# Reshaping a nanobody interface against a bacterial tetraphosphatase

The starting design is a 118-residue nanobody that sits against the beta strands and N-terminus of its target, the asymmetrical bis(5'-nucleosyl)-tetraphosphatase from the Parcubacteria group. However plausible they look, the structures and binding effects described here are computed, not measured.

Target sequence: MPVLRSAGFVVFRDTPEGRRYLLLRASRKESLVAAGKTVKEFWDFPKGELEKGETGIDAARRETREEAGIGYLEVIEGFKATARYFSQKDGKPALKFVAMFLGRAGDLDLTLSWEHDRYEWLAYGVARERITLPQMKEVLEKAGRFLEEQNSI

Starting nanobody: EVQLVESGGGLVQPGGSLTLSCAASGSTSGIFYMAWYRQAPGKKRELVAGILDEGNKLYMDSVKGRFTISRDNAKNSVYLQMNSLRAEDTAVYYCAAIDINDPLRLYWGQGTLVTVSS

In silico complex, binder last:
């Protein structure tokens, strides 16, 4: 079974109404949507495979820029979460090994790549419910706790 | 290096049961994925079931509900409980593992033959 190494960002911003987290929806097959069939949604953070010679953080920055159009991201030092789960590559099972970092965004209008057809900025509880993979829900939970610990209350 | 040794293969009648075992030895501390593959005569080797160190499991559709993969991390061992065996389950079964320190390399055992025949 191939092993895929990926990296990405939990991206957040603070608003007057509270903290919001970025989630992206994977592009749905147009033929299934046009046929009126229910298509299961897949929501995740911006992430992707490492290129040769990349560090995890460099891949995470590149993928966030490529998938969401975010050019500036304040990296929150000291946060890293890892996840492992079964996935697909070329229609075959693959094992995905993911390193997730934490970043504050200033940009409000995103430009999605062809791989995603929707984005939303969601409050923590809604984001946790919306995330498709349990392992990525756990990543959000760790990020939320980390940010709470960083608060100067 | 990791060495994998399978056991538990044999001849069994249709509808019967068999348990395969695989023990890992050598540099085993980084093994996070263990799996069973099989190869029938004239066919490509295919994944049967896989298991991660935290317990997540993957099965091919044709064995779901009949086969159960499990592992004992303390013994660096993986098991395949095969129930309701069919003639099409006849194959050489191979144990496989991945070490997190070399995740592009798949270690293989020598295989154990399972024959389902009346």
């Amino acid at each position: 079974m191939p092993v895929l190494r990926s990296a990405g960002f939990v991206v957040f911003r603070d608003t007057p109404e509270g903290r919001r987290y970025l989630l992206l929806r994977a592009s749905r097959k147009e033929s299934l949507v046009a046929a009126g069939k229910t298509v299961k949604e897949f929501w995740d953070f911006p992430k992707g495979e490492l290129e040769k010679g990349e560090t995890g953080i460099d891949a995470a920055r590149r993928e966030t820029r490529e998938e969401a159009g975010i050019g500036y991201l304040e990296v929150i030092e000291g946060f890293k979460a890892t996840a492992r789960y079964f996935s697909q590559k070329d229609g075959k099972p693959a094992l995905k090994f993911v390193a997730m970092f934490l970043g504050r965004a200033g940009d409000l209008d995103l430009t999605l790549s062809w791989e995603h057809d929707r984005y939303e900025w969601l409050a923590y509880g809604v984001a946790r419910e919306r995330i498709t993979l349990p392992q990525m829900k756990e990543v959000l939970e760790k990020a939320g706790r980390f940010l709470e610990e960083q608060n100067s209350i | 290096e990791v060495q994998l040794v399978e056991s538990g293969g044999g001849l069994v009648q249709p509808g019967g049961s068999l348990t395969l075992s695989c023990a890992a030895s050598g540099s085993t501390s980084g093994i996070f994925y263990m799996a069973w593959y099989r190869q029938a005569p004239g066919k490509k080797r295919e994944l049967v079931a896989g298991i991660l160190d935290e317990g997540n499991k993957l099965y091919m559709d044709s064995v779901k509900g009949r086969f159960t993969i499990s592992r004992d991390n303390a013994k660096n061992s993986v098991y395949l409980q095969m129930n309701s065996l069919r003639a099409e389950d006849t194959a050489v079964y191979y144990c496989a593992a991945i070490d997190i320190n070399d995740p592009l390399r798949l270690y293989w055992g020598q295989g154990t033959l399972v024959t389902v025949s009346s």

Residues are numbered sequentially along each chain, not by an antibody scheme. In the binder's CDR1 loop, Phe32 rests on target Arg84 and Leu95, and Tyr33 on target Met1, Phe86 and Leu95. In CDR2, Leu52 lies against target Tyr85 and Phe86, Asp53 forms a salt bridge with target Arg84, and Leu58 meets target Phe86 and Pro93. Ile100 in CDR3 touches target Phe97, while framework Tyr37 hydrogen-bonds to the backbone of target Met1.

Each round mutates the best design so far, the incumbent, and is judged against it.

## The loops around target Arg84 and Phe86

Round 1: what does Asn56His do in CDR2?

Prediction: Affinity is expected to stay about the same, so the starting design remains the incumbent. Asn56 only grazes target Phe86 and Gln135, whereas histidine hydrogen-bonds to Gln135, on a helix. The new bond may do little more than replace one with water.

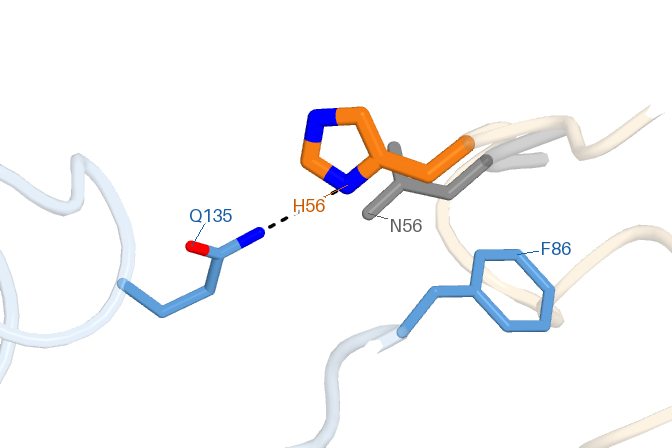
Asn56His near target Phe86 and Gln135, with the old side chain gray, the new one orange and target residues blue. Each close-up shows one of several predicted models, with close polar atoms joined by dashes; the description keeps to bonds found in a majority of the models.

Round 2: how does Ile100Trp fare in CDR3?

Prediction: The mutation is predicted to be neutral and is not kept. Tryptophan retains isoleucine's contact with target Phe97 and also reaches target Thr82, but covering more of the strands brings no evident reward.

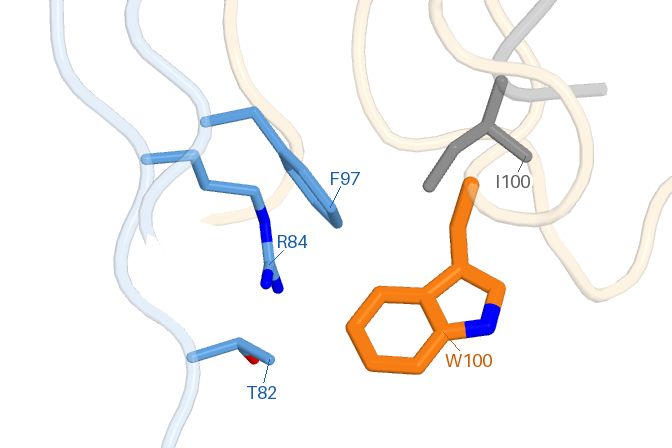
Ile100Trp beside target Thr82, Arg84 and Phe97.

Round 3: what happens when CDR2 takes Leu52Val and Glu54Trp together?

Prediction: The variant is a poorer predicted binder and is set aside. In the incumbent, Leu52 rests on target Tyr85 and Phe86, and Glu54 brushes target Arg84. The variant cannot be placed reliably, so its contacts are unknown. Valine may be too short or tryptophan too bulky, but the two effects cannot be separated.

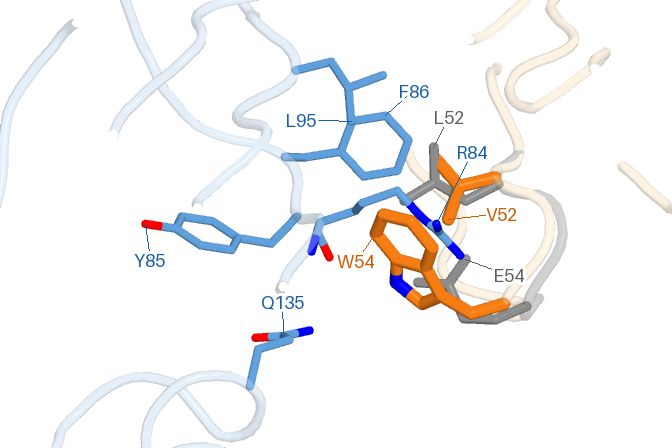
Leu52Val and Glu54Trp laid onto the earlier pose, with target Arg84, Tyr85, Phe86 and Gln135.

Round 4: what comes of Phe32Val in CDR1?

Prediction: This design is predicted to bind far more tightly and becomes the incumbent. Phenylalanine lies against target Arg84 and Leu95; valine keeps Arg84 and trades Leu95 for target Phe97. A compact, branched side chain probably fits this patch better than a large ring, while remaining hydrophobic.

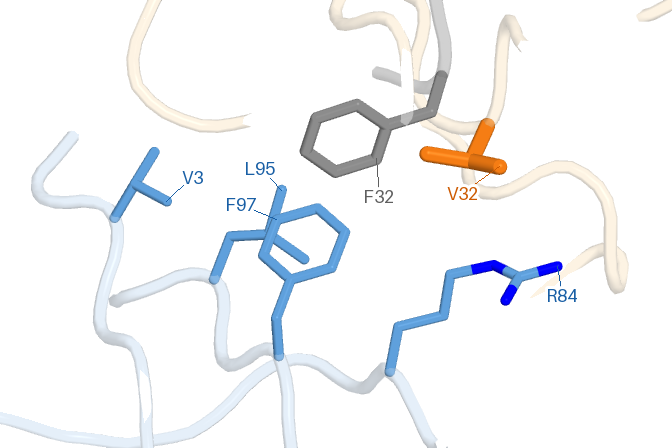
Phe32Val among target Val3, Arg84, Leu95 and Phe97.

Round 5: does Lys57Thr in CDR2 make a difference?

Prediction: Expected affinity is essentially unchanged, and lysine stays. Both side chains only skim target Phe86, which may be why removing the positive charge matters so little.

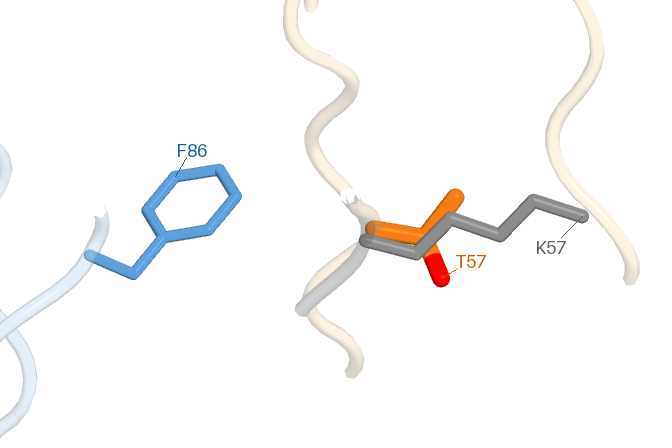
Lys57Thr near target Phe86.

Round 6: what is the effect of Asp53Phe in CDR2?

Prediction: It is expected to reduce affinity sharply, so the incumbent stands. Aspartate's salt bridge with target Arg84 gives way to a glancing contact. An aromatic ring can stack on arginine, but here it apparently cannot replace the pairing of opposite charges.

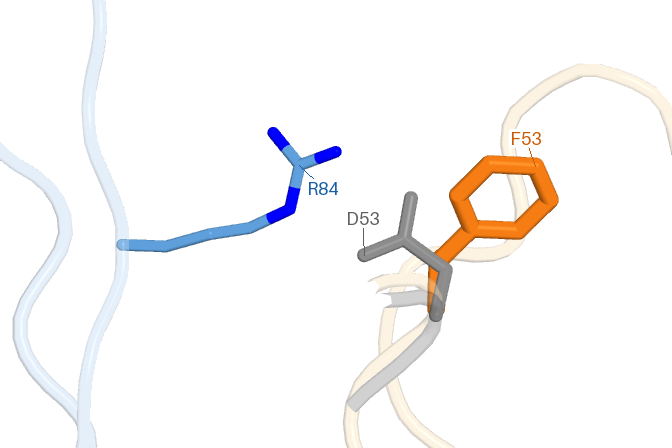
Asp53Phe next to target Arg84.

Round 7: how does CDR2 respond to Leu58Arg?

Prediction: The variant is a comparable predicted binder, and leucine is retained. Leu58 touches target Met1, Phe86 and Pro93, of which arginine keeps only Phe86. Binder Tyr33 also loses target Met1, but binder Leu52 gains target Arg84, and binder Ile100 gains target Thr82 and Arg84. The gains and losses may roughly cancel.

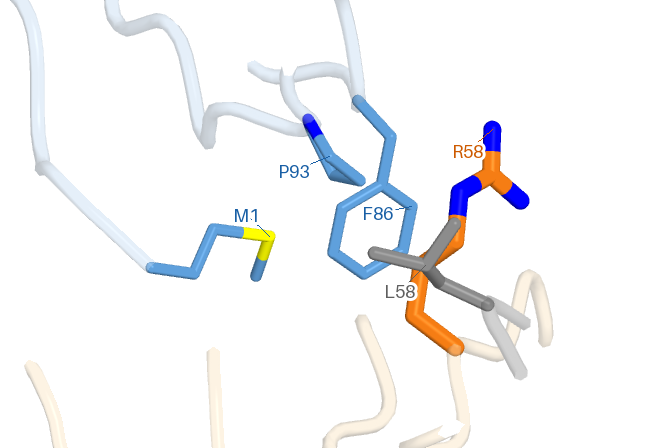
Leu58Arg with target Met1, Phe86 and Pro93.

## The rim near target Gln135 and Val3

Round 8: what does Glu54Asp change in CDR2?

Prediction: It is expected to enhance affinity, and it joins Val32 in the incumbent. Glutamate grazes target Arg84 and Gln135, and aspartate only Gln135. Meanwhile, binder Leu52 settles against target Arg84, and binder Ile100 against target Thr82 and Arg84. The shorter side chain may let its neighbors sit closer, although the same contacts appear without a net benefit in round 7.

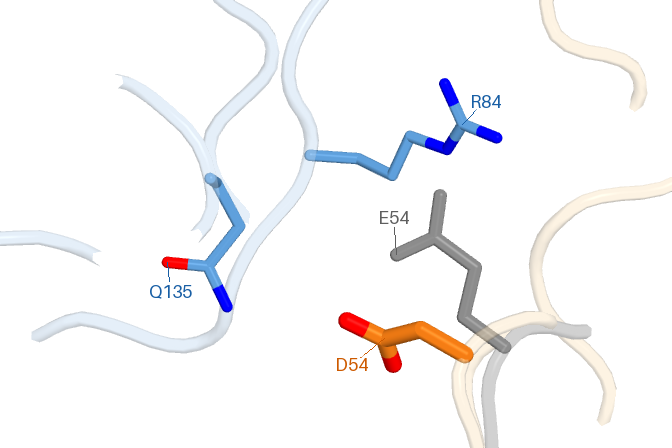
Glu54Asp near target Arg84 and Gln135.

Round 9: how do Asn56Ser in CDR2 and Leu106Trp in CDR3 fare as a pair?

Prediction: Together they are predicted to be beneficial, and both are carried forward. Position 56 rests on target Phe86 before and after. Leu106 has no lasting contact with the target, whereas the larger tryptophan reaches target Val3. That added hydrophobic contact is a plausible explanation, but neither mutation is tested alone.

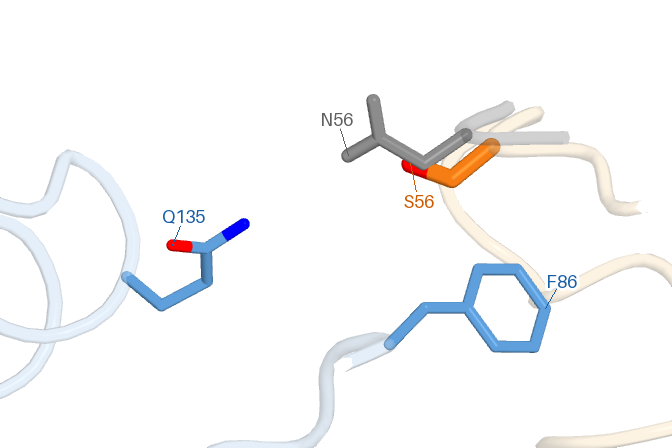
Asn56Ser beside target Phe86 and Gln135.

## CDR2 along the target strand from Arg84 to Phe86

Round 10: what follows from Gly50Leu in CDR2?

Prediction: The design is predicted to bind much more weakly, so glycine stays. Gly50 sits just within reach of target Phe86, and the leucine variant has no dependable binding pose. Glycine lacks a side chain, and there may simply be no room for one as large as leucine's.

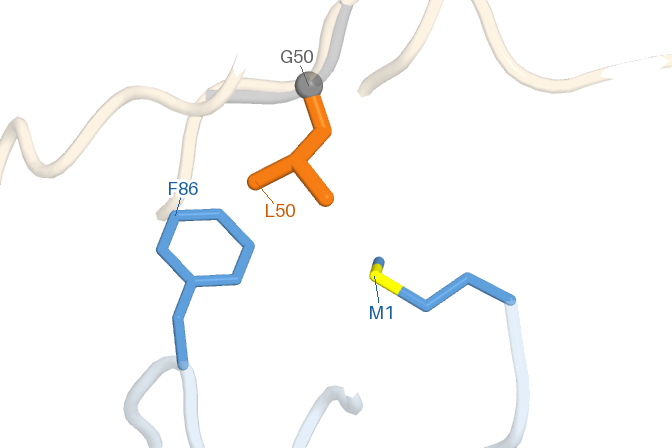
Gly50Leu laid onto the earlier pose, with target Met1 and Phe86.

Round 11: what about Asp53Trp in the same loop?

Prediction: This is a far poorer predicted binder and is discarded. The mutation removes the charge that pairs with target Arg84, and the modelled complex becomes uncertain. Taken with Asp53Phe, it suggests that aromatic bulk is no substitute for the salt bridge.

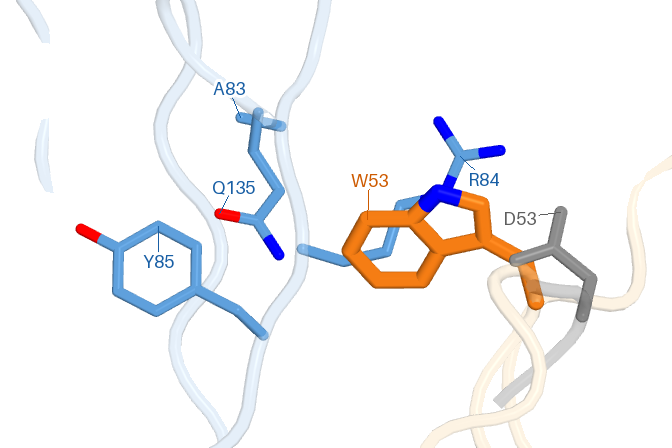
Asp53Trp laid onto the earlier pose, with target Ala83, Arg84, Tyr85 and Gln135.

Round 12: where does Asp54Ser leave the design?

Prediction: Predicted affinity hardly moves, and aspartate remains. Asp54 brushes target Gln135, while serine makes no persistent contact. Since uncharged serine does about as well, aspartate's advantage over glutamate probably comes from being short, with charge playing little part.

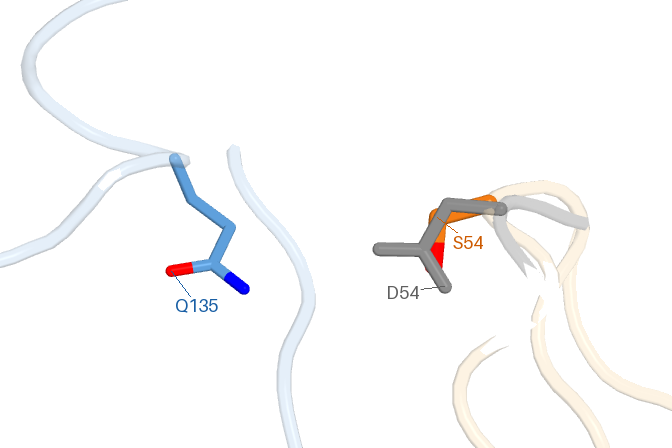
Asp54Ser near target Gln135.

Round 13: what do Ser56Tyr and Leu58Ile do together in CDR2?

Prediction: The pair is predicted to be strongly deleterious and is dropped. Tyrosine still touches target Phe86, but isoleucine loses target Phe86 and Pro93, keeping only Met1. The whole nanobody shifts. Its Tyr33 moves from target Met1 and Phe86 to Val3 and Phe97, its Val32 leaves target Arg84, and its Ile100 gains a backbone hydrogen bond to target Thr82. Either mutation, or both, could drive the rearrangement.

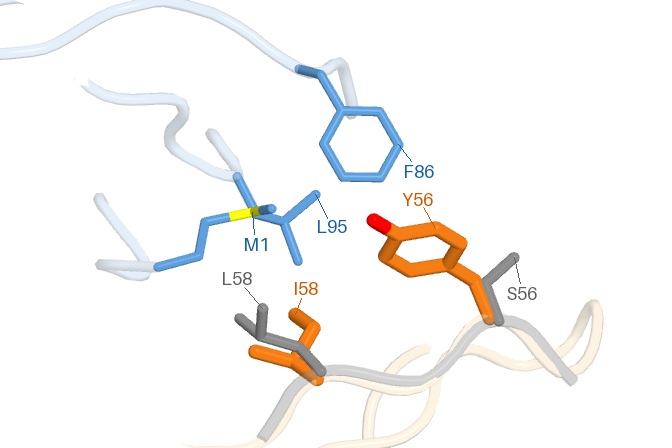
Ser56Tyr and Leu58Ile with target Met1, Phe86 and Leu95, the old binder laid onto the new pose.

Round 14: how does Leu58Asp compare with the incumbent?

Prediction: It is expected to reduce affinity greatly, and leucine is kept. Aspartate touches target Met1 and hydrogen-bonds to its backbone, but gives up target Phe86 and Pro93. The nanobody shifts, with the same gains and losses elsewhere as in round 13. Leucine and arginine both reach Phe86, while isoleucine and aspartate do not, so a nonpolar stretch that extends to this ring may help hold the pose.

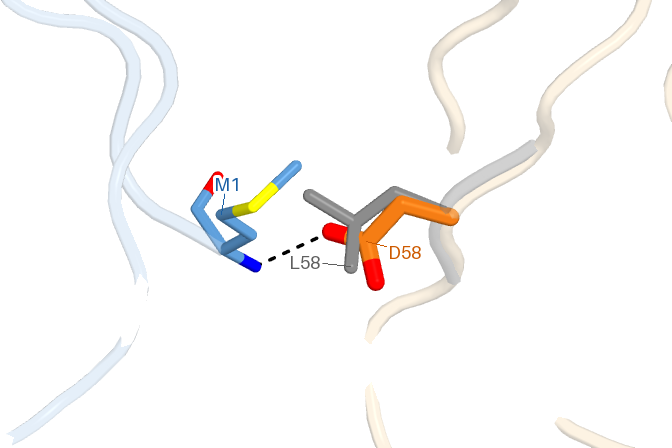
Leu58Asp with target Met1, the old binder laid onto the new pose.

## CDR3 and CDR2 across the target's strands

Round 15: what is the outcome of Ile98Leu with Pro103Ser in CDR3?

Prediction: The variant is predicted to bind more weakly, and neither mutation is kept. Leucine preserves isoleucine's contact with target Phe97, but serine loses the one proline makes. Binder Ile100 and Leu104 now meet that ring, with Ile100 leaving target Thr82 and Arg84. Losing proline's rigidity may reshape the loop, though the altered branching at position 98 could also contribute.

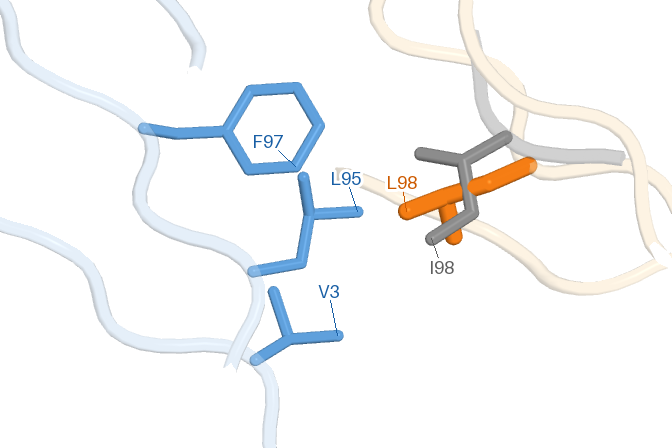
Ile98Leu among target Val3, Leu95 and Phe97.

Round 16: what does Leu52Asp do in CDR2?

Prediction: It gives a much poorer predicted binder, so the incumbent holds. Leu52 nestles among target Arg84, Tyr85, Phe86 and Leu95; with aspartate, no trustworthy pose emerges. Even with an arginine nearby, burying a charge in this largely hydrophobic spot is likely to be costly.

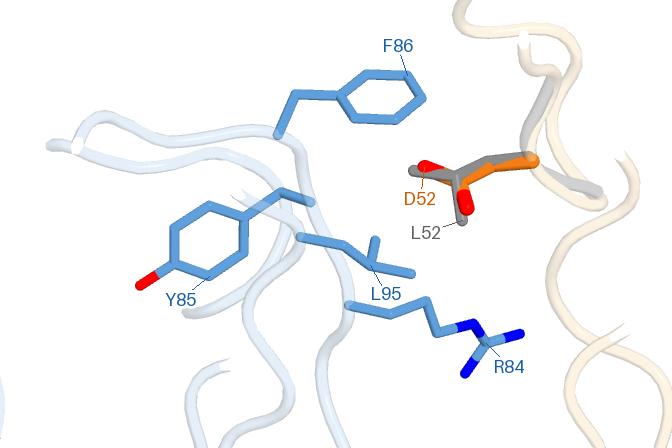
Leu52Asp laid onto the earlier pose, with target Arg84, Tyr85, Phe86 and Leu95.

Round 17: how do Lys57Thr in CDR2 and Trp106Phe in CDR3 combine?

Prediction: The combination is predicted to be neutral and is not adopted. Position 57 still only skims target Phe86, and phenylalanine rests on target Val3 as tryptophan does. Because Lys57Thr alone also changes little, either aromatic ring seems adequate at position 106.

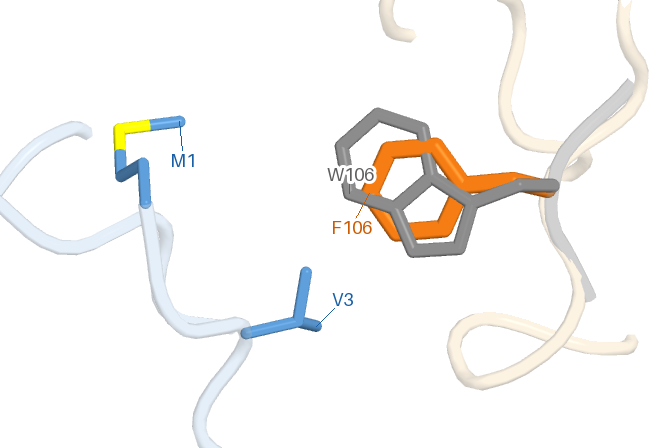
Trp106Phe beside target Met1 and Val3.

Round 18: what results from Leu52Tyr plus Asp53Glu in CDR2?

Prediction: This variant is expected to bind far more weakly and is set aside. It alters both the leucine lodged against the target's strands and the aspartate paired with target Arg84, and it cannot be positioned with confidence. Tyrosine may crowd the site, or the longer glutamate may misplace its charge, but the pair leaves the cause open.

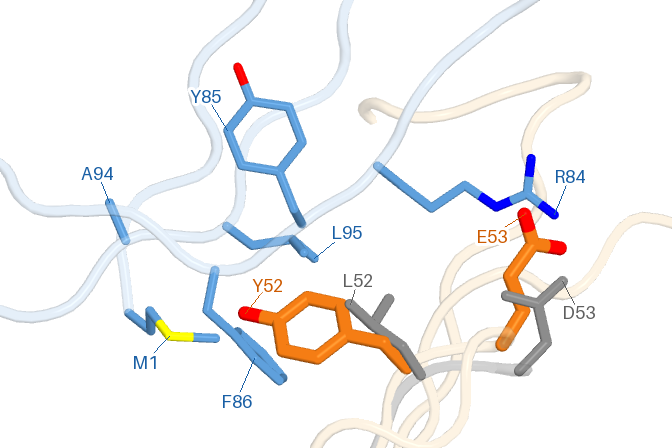
Leu52Tyr and Asp53Glu laid onto the earlier pose, with target Arg84, Tyr85, Phe86 and Leu95.

## The whole interface

The best design carries Phe32Val, Glu54Asp, Asn56Ser and Leu106Trp. It is a far better predicted binder than the start, and its interface is modelled with confidence.

Final nanobody: EVQLVESGGGLVQPGGSLTLSCAASGSTSGIVYMAWYRQAPGKKRELVAGILDDGSKLYMDSVKGRFTISRDNAKNSVYLQMNSLRAEDTAVYYCAAIDINDPLRWYWGQGTLVTVSS

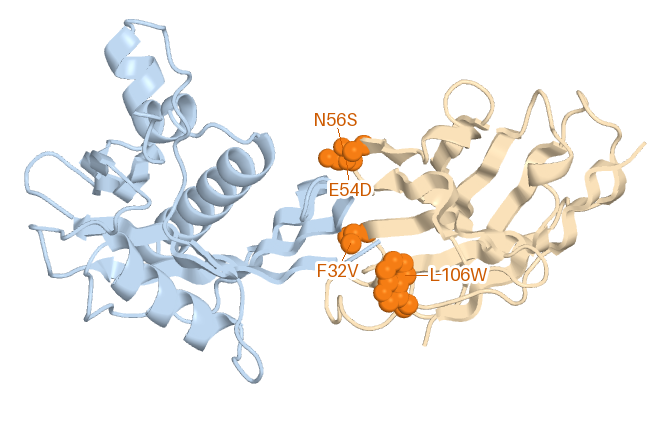
The final complex, with the target pale blue, the binder pale orange and side chains that differ from the start as orange spheres.

The predictions favor a binder that covers the target's hydrophobic patch of Phe86, Leu95 and Phe97 while pairing a negative charge with its Arg84. CDR2 appears to carry much of the interface: Asp53 supplies the salt bridge, Leu52 a medium-sized hydrophobic side chain, and Leu58 the reach to target Phe86, which arginine can also provide. Glycine is favored over leucine at binder position 50, and a short side chain, aspartate or serine, at 54.

In CDR1, compact valine is preferred to phenylalanine at 32, next to Tyr33 on target Met1, Phe86 and Leu95. In CDR3, the predictions favor keeping Ile98 and Pro103 together against target Phe97. An aromatic residue at binder position 106 reaches target Val3, although its predicted benefit is seen only alongside Asn56Ser.

The changes to avoid, on these predictions, are aromatic rings at binder position 53, aspartate at 52 or 58, and bulk at 50. Extra contact alone, such as a hydrogen bond from binder His56 or the broader surface of Trp100, is not expected to enhance affinity.